Mutating a nanobody against a TetR-like protein

The target is a TetR-like C-terminal domain-containing protein from Streptosporangiaceae.

Target sequence: MPDRIAGWERLFDHVDRHHRLYAALLGRRGDPSFSARLREHCVELARDRLRNVRDHNASDTGQEMPPGELELVFAANLTLTAIIWWLEQHRPLPARQMAEAVVRFATQGYFGALSLDVLPPRP

Starting nanobody, numbered sequentially along the chain: QVQLQESGGGLVEAGGSLRLSCLGSGLTGTFDIMGWFRQAPGKEREFVASIGEDRITINYADSVKGRFTISRDNAKNTVYLQMSSLKPEDTAVYYCAGILKDFYLVWGQGTQVTVSS

All structures and changes in binding described here come from computation, not from experiment.

Problem 1. The starting nanobody is the first template, the design that each round must beat. Its Asp102, in CDR3, only grazes the target's His41. What does D102F do?

Solution. Predicted affinity decreases, and the template stays. The mutant has no reliable pose, and so slight an original contact does little to explain the loss.

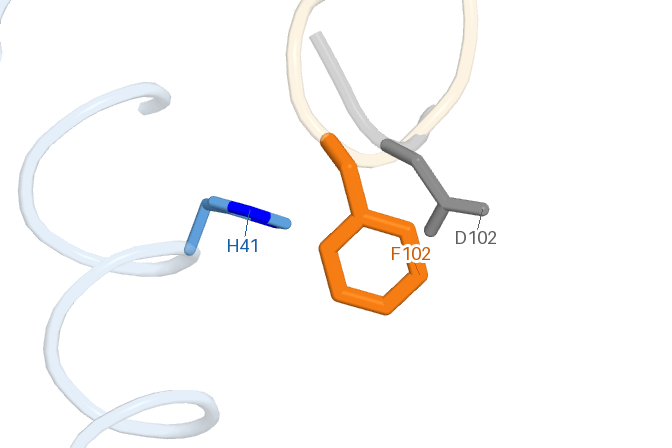
D102F near the target's His41, with the old side chain gray, the new one orange and target residues blue. Dashes in these pictures mark polar contacts in a single prediction; the text goes by what most predictions agree on, which may be fewer bonds.

Problem 2. The binder's Ile33, in CDR1, rests against the target's Phe34 and Arg37. How does I33E fare?

Solution. Computed binding is about level, so the template is unchanged. Glutamate might trade hydrophobic packing for attraction to Arg37, but no dependable pose supports that idea.

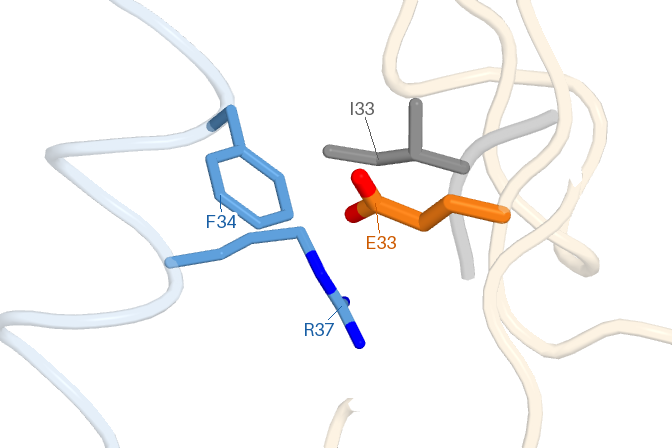
I33E with the target's Phe34 and Arg37.

Problem 3. This round combines I33M with L105P. Ile33 touches the target's Phe34 and Arg37, while Leu105, in CDR3, lies against His18, Leu21 and Tyr22 and hydrogen-bonds through its backbone to His14. What follows?

Solution. The double mutant scores above the template and replaces it. Met33 keeps the contact with Phe34, and Pro105 those with His18 and Leu21. Their other contacts go, as does a backbone hydrogen bond from the binder's Phe103 to Tyr22. The binder's Phe47 now meets the target's Gly30, and its Asn59 meets Pro32. Proline may stiffen CDR3 in a useful shape, but this round cannot credit either mutation alone.

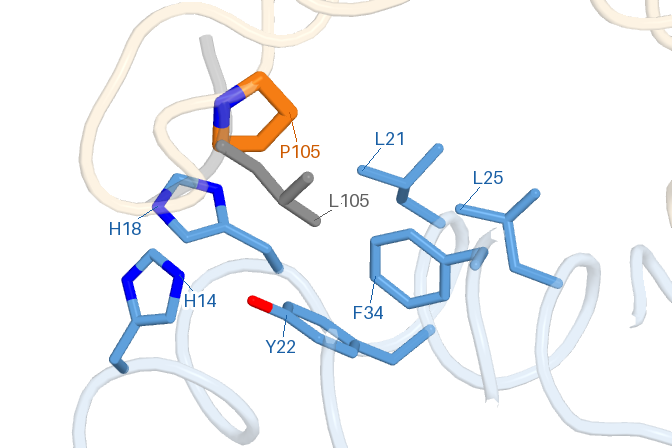
L105P among the target's His14, His18, Leu21 and Tyr22.

Problem 4. In the new template, CDR3's Ile99 sits against the target's Leu21 and Phe34. What is the effect of I99D?

Solution. Computed binding goes down sharply, and the mutation is dropped. No trustworthy pose emerges. Burying a carboxylate against these hydrophobic side chains probably costs it water without offering a polar partner.

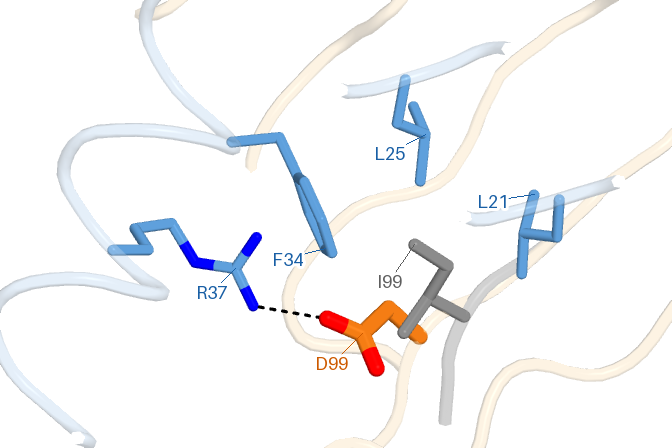
I99D with the target's Leu21, Leu25, Phe34 and Arg37.

Problem 5. The binder's Pro105 contacts the target's His18 and Leu21. How does P105S compare?

Solution. It is expected to be a much weaker binder, and proline stays. The mutant cannot be placed with confidence. Serine lacks the ring that restricts the backbone, so the loop may hold its shape less well.

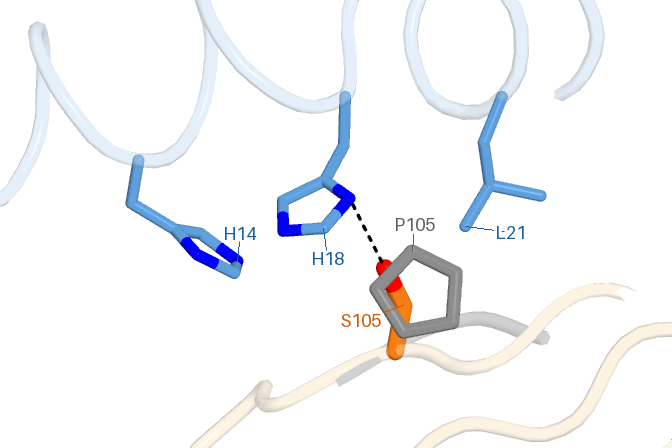
P105S beside the target's His14, His18 and Leu21.

Problem 6. Asn59, in CDR2, hydrogen-bonds to the target's Asp31 and Ser33 and presses against Asp31 and Pro32. What happens with N59L?

Solution. Predicted affinity decreases greatly, so asparagine is kept. The pose is uncertain. Leucine is similar in size, but its side chain cannot form hydrogen bonds, which likely leaves the target's polar groups unsatisfied.

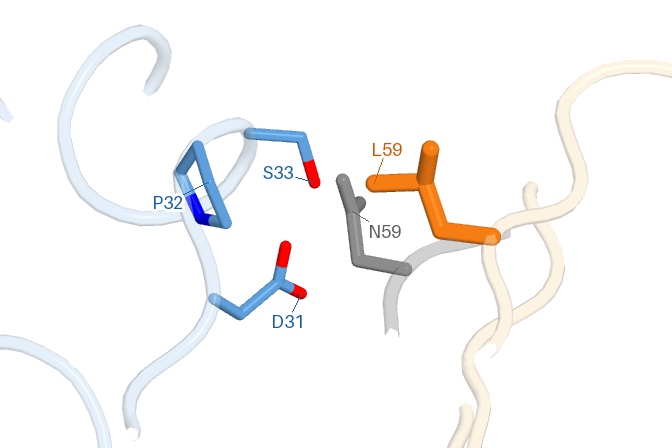
N59L with the target's Asp31, Pro32 and Ser33.

Problem 7. Tyr104, in CDR3, makes only glancing contact with the target's His14. What does Y104R change?

Solution. It is predicted to boost binding greatly and joins the template. Arg104 also just brushes His14, so its own contacts do not explain the gain. Elsewhere, the binder's framework Arg45 comes to lie against the target's Arg20, and the backbone of its Lys101 hydrogen-bonds to Arg37. The benefit may be indirect, through a shift in how the nanobody sits.

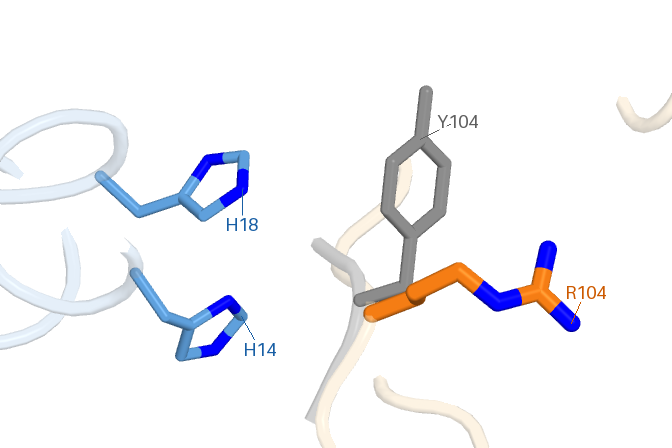
Y104R near the target's His14 and His18.

Problem 8. CDR3's Phe103 nestles among the target's His14, Phe34, Arg37, Leu38 and His41, with a backbone hydrogen bond to His14. How does F103Y fare?

Solution. It scores far below the template and is set aside, with no credible pose. Tyrosine adds only a hydroxyl, which suggests a snug pocket with little room or tolerance for a polar group.

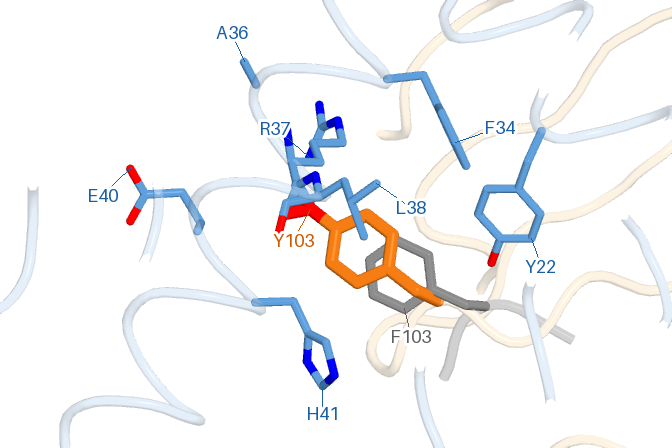
F103Y among target residues including Tyr22, Phe34, Arg37, Leu38 and His41.

Problem 9. Ser50, in CDR2, forms a hydrogen bond with the target's Asp31. What comes of S50Y?

Solution. Computed binding goes down steeply, and serine remains. The mutant's placement is unreliable. Tyrosine also has a hydroxyl, but carries it on a large ring that probably crowds the target loop around Asp31.

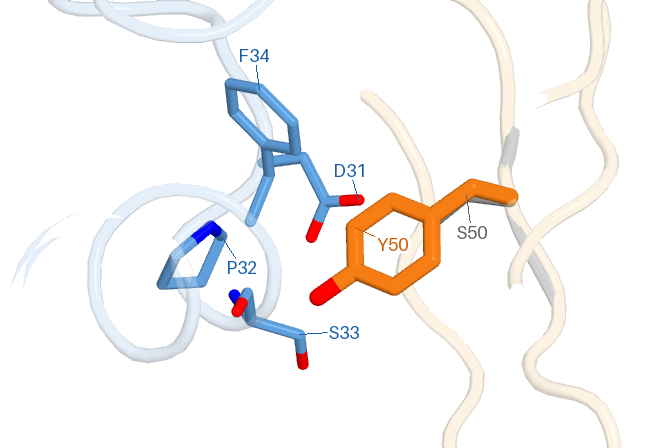
S50Y beside the target's Asp31, Pro32, Ser33 and Phe34.

Problem 10. Leu100, in CDR3, hydrogen-bonds to the target's Arg37 through its backbone. What does L100F do?

Solution. Predicted affinity increases, and the mutant becomes the template. Phe100 hardly reaches Arg37, and the backbone hydrogen bonds from binder positions 100 and 101 to that residue disappear. The contacts therefore do not account for the improvement, though the ring might help shape CDR3.

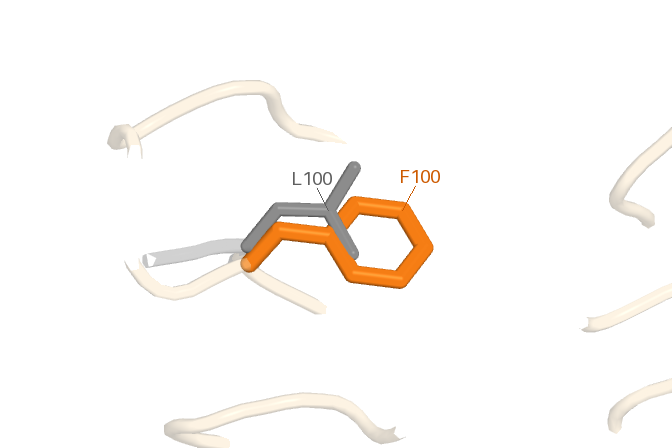
L100F, with no target residue close enough to be drawn.

Problem 11. Asp32, in CDR1, lies against the target's Arg37 and forms a salt bridge with it, while Ile99 contacts Leu21 and Phe34. What do D32T and I99T do together?

Solution. The pair is predicted to diminish binding severely, and neither mutation is kept. No convincing pose results. Threonine removes the charge at position 32 and makes position 99 smaller and more polar. Either change could be responsible.

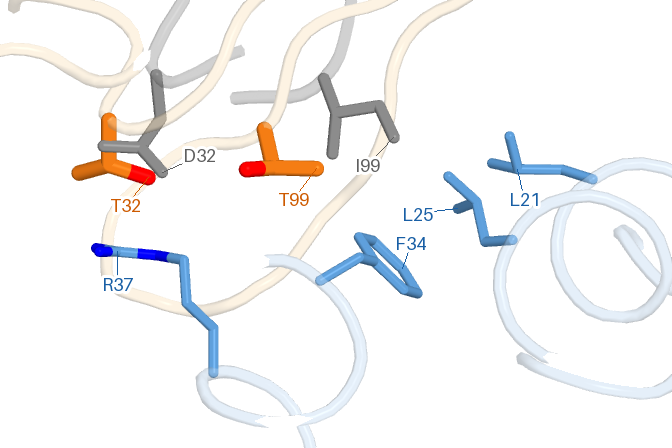
D32T and I99T with the target's Leu21, Leu25, Phe34 and Arg37.

Problem 12. Asp32 pairs with the target's Arg37, and Phe103 fills the pocket lined by Phe34, Arg37, Leu38 and His41 while its backbone bonds to His14. How does D32Q with F103K compare?

Solution. This mutant is expected to be a far weaker binder, so the template holds. Its pose is in doubt. Glutamine cannot make a salt bridge, and lysine would bring a positive charge into a largely hydrophobic pocket next to Arg37. Their separate effects are unknown.

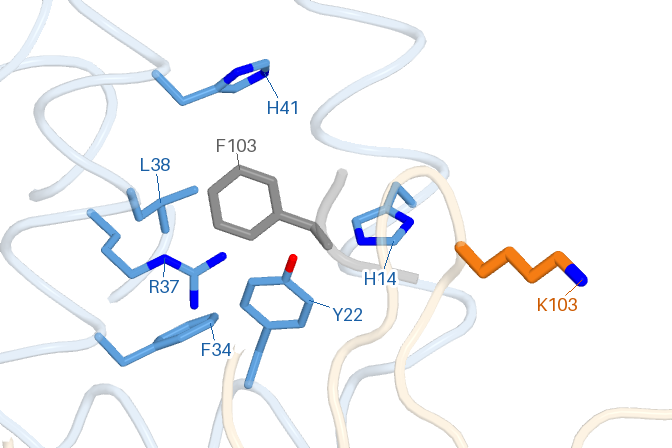
F103K among target residues including Phe34, Arg37, Leu38 and His41.

Problem 13. Ile99 rests on the target's Leu21 and Phe34, and Phe103 occupies the neighboring pocket between Phe34, Arg37, Leu38 and His41. What follows from I99F plus F103Q?

Solution. Predicted affinity decreases by a wide margin, and both mutations are discarded. No pose can be trusted. Glutamine gives up the aromatic packing at 103, and phenylalanine may be too bulky at 99, but the round does not separate these possibilities.

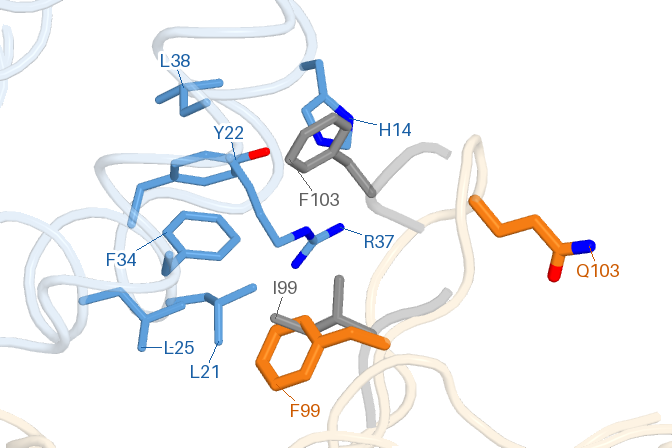
I99F and F103Q with target residues including Leu21, Phe34, Arg37 and Leu38.

Problem 14. The binder's Ser50 still hydrogen-bonds to the target's Asp31. What is the result of S50R?

Solution. The mutant scores far below the template and is not kept. Rather than pairing with Asp31, Arg50 hydrogen-bonds to the backbone of the target's Ala24 and Arg29 and lies against Gly30. The binder's Phe47 gains contact with Ala24, while its Asn59 loses Pro32. As with tyrosine, a large side chain seems to disturb a close fit, and new hydrogen bonds do not make up for it.

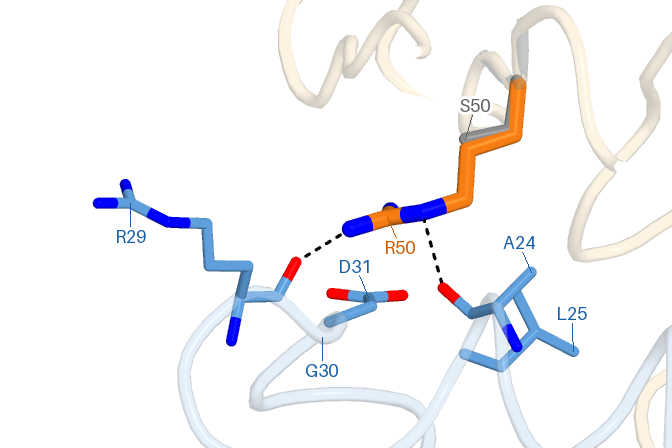
S50R with the target's Ala24, Leu25, Arg29, Gly30 and Asp31.

Problem 15. Pro105 sits against the target's His18 and Leu21. What does P105L, a return to the starting residue, do?

Solution. Computed binding goes down a long way, so proline is retained. Leu105 touches the same target residues, but the binder's Arg45 loses contact with Arg20. Since both leucine and serine fall short, proline's value probably lies in constraining the backbone more than in packing alone.

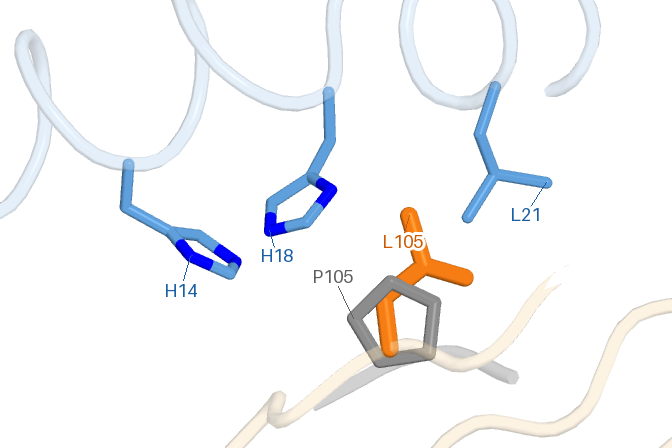
P105L beside the target's His14, His18 and Leu21.

Problem 16. In the current template, Asn59 hydrogen-bonds to the target's Asp31 and Ser33 and contacts Pro32. How does N59L fare here?

Solution. As in round 6, it is predicted to diminish binding greatly and is dropped. The pose is again unreliable. The same result on two templates supports the inference that this position needs a hydrogen-bonding side chain.

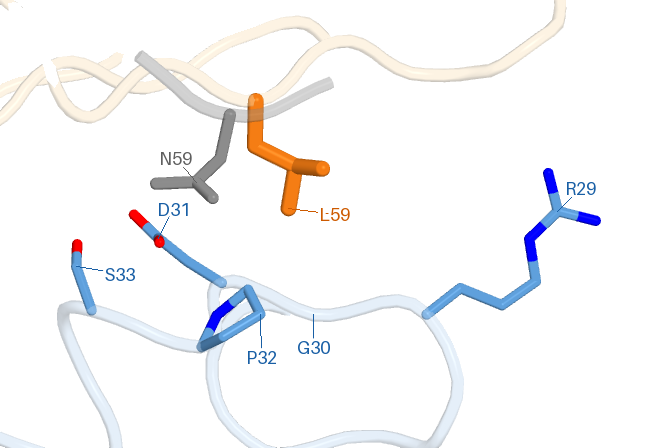
N59L with the target's Arg29, Gly30, Asp31, Pro32 and Ser33.

The best design overall is the template from round 10, carrying I33M, L100F, Y104R and L105P. Its interface is modelled with confidence, and it is expected to be a much stronger binder than the starting nanobody.

Final sequence: QVQLQESGGGLVEAGGSLRLSCLGSGLTGTFDMMGWFRQAPGKEREFVASIGEDRITINYADSVKGRFTISRDNAKNTVYLQMSSLKPEDTAVYYCAGIFKDFRPVWGQGTQVTVSS

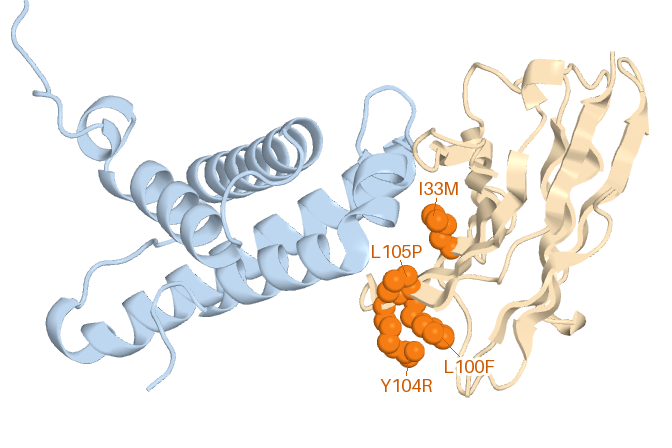
The whole final complex, with the target pale blue, the binder pale orange and side chains that differ from the start as orange spheres.

Against this target, the predictions favor hydrophobic side chains that fit its helices closely. Phe103 fills the pocket of Phe34, Arg37, Leu38 and His41, Ile99 covers Leu21 and Phe34, and Pro105 meets His18 and Leu21 while probably steadying CDR3. Met33 ends up against Leu25. The framework's Phe37, Phe47 and Trp107, none of them mutated here, extend the packing over the target's Leu21, Ala24 and Leu25.

The target's Asp31 loop appears to want compact polar partners: a small Ser50 for Asp31, and Asn59 for Asp31 and Ser33. An acidic Asp32 suits the target's Arg37, although it is never mutated alone. Arg104 and Phe100 improve predicted binding from the margins, for reasons their contacts leave open.

The predictions argue against bulk at binder position 50, a nonpolar side chain at 59, a negative charge at 99, even an added hydroxyl at 103, and loss of the proline at 105. They also disfavor phenylalanine at 102.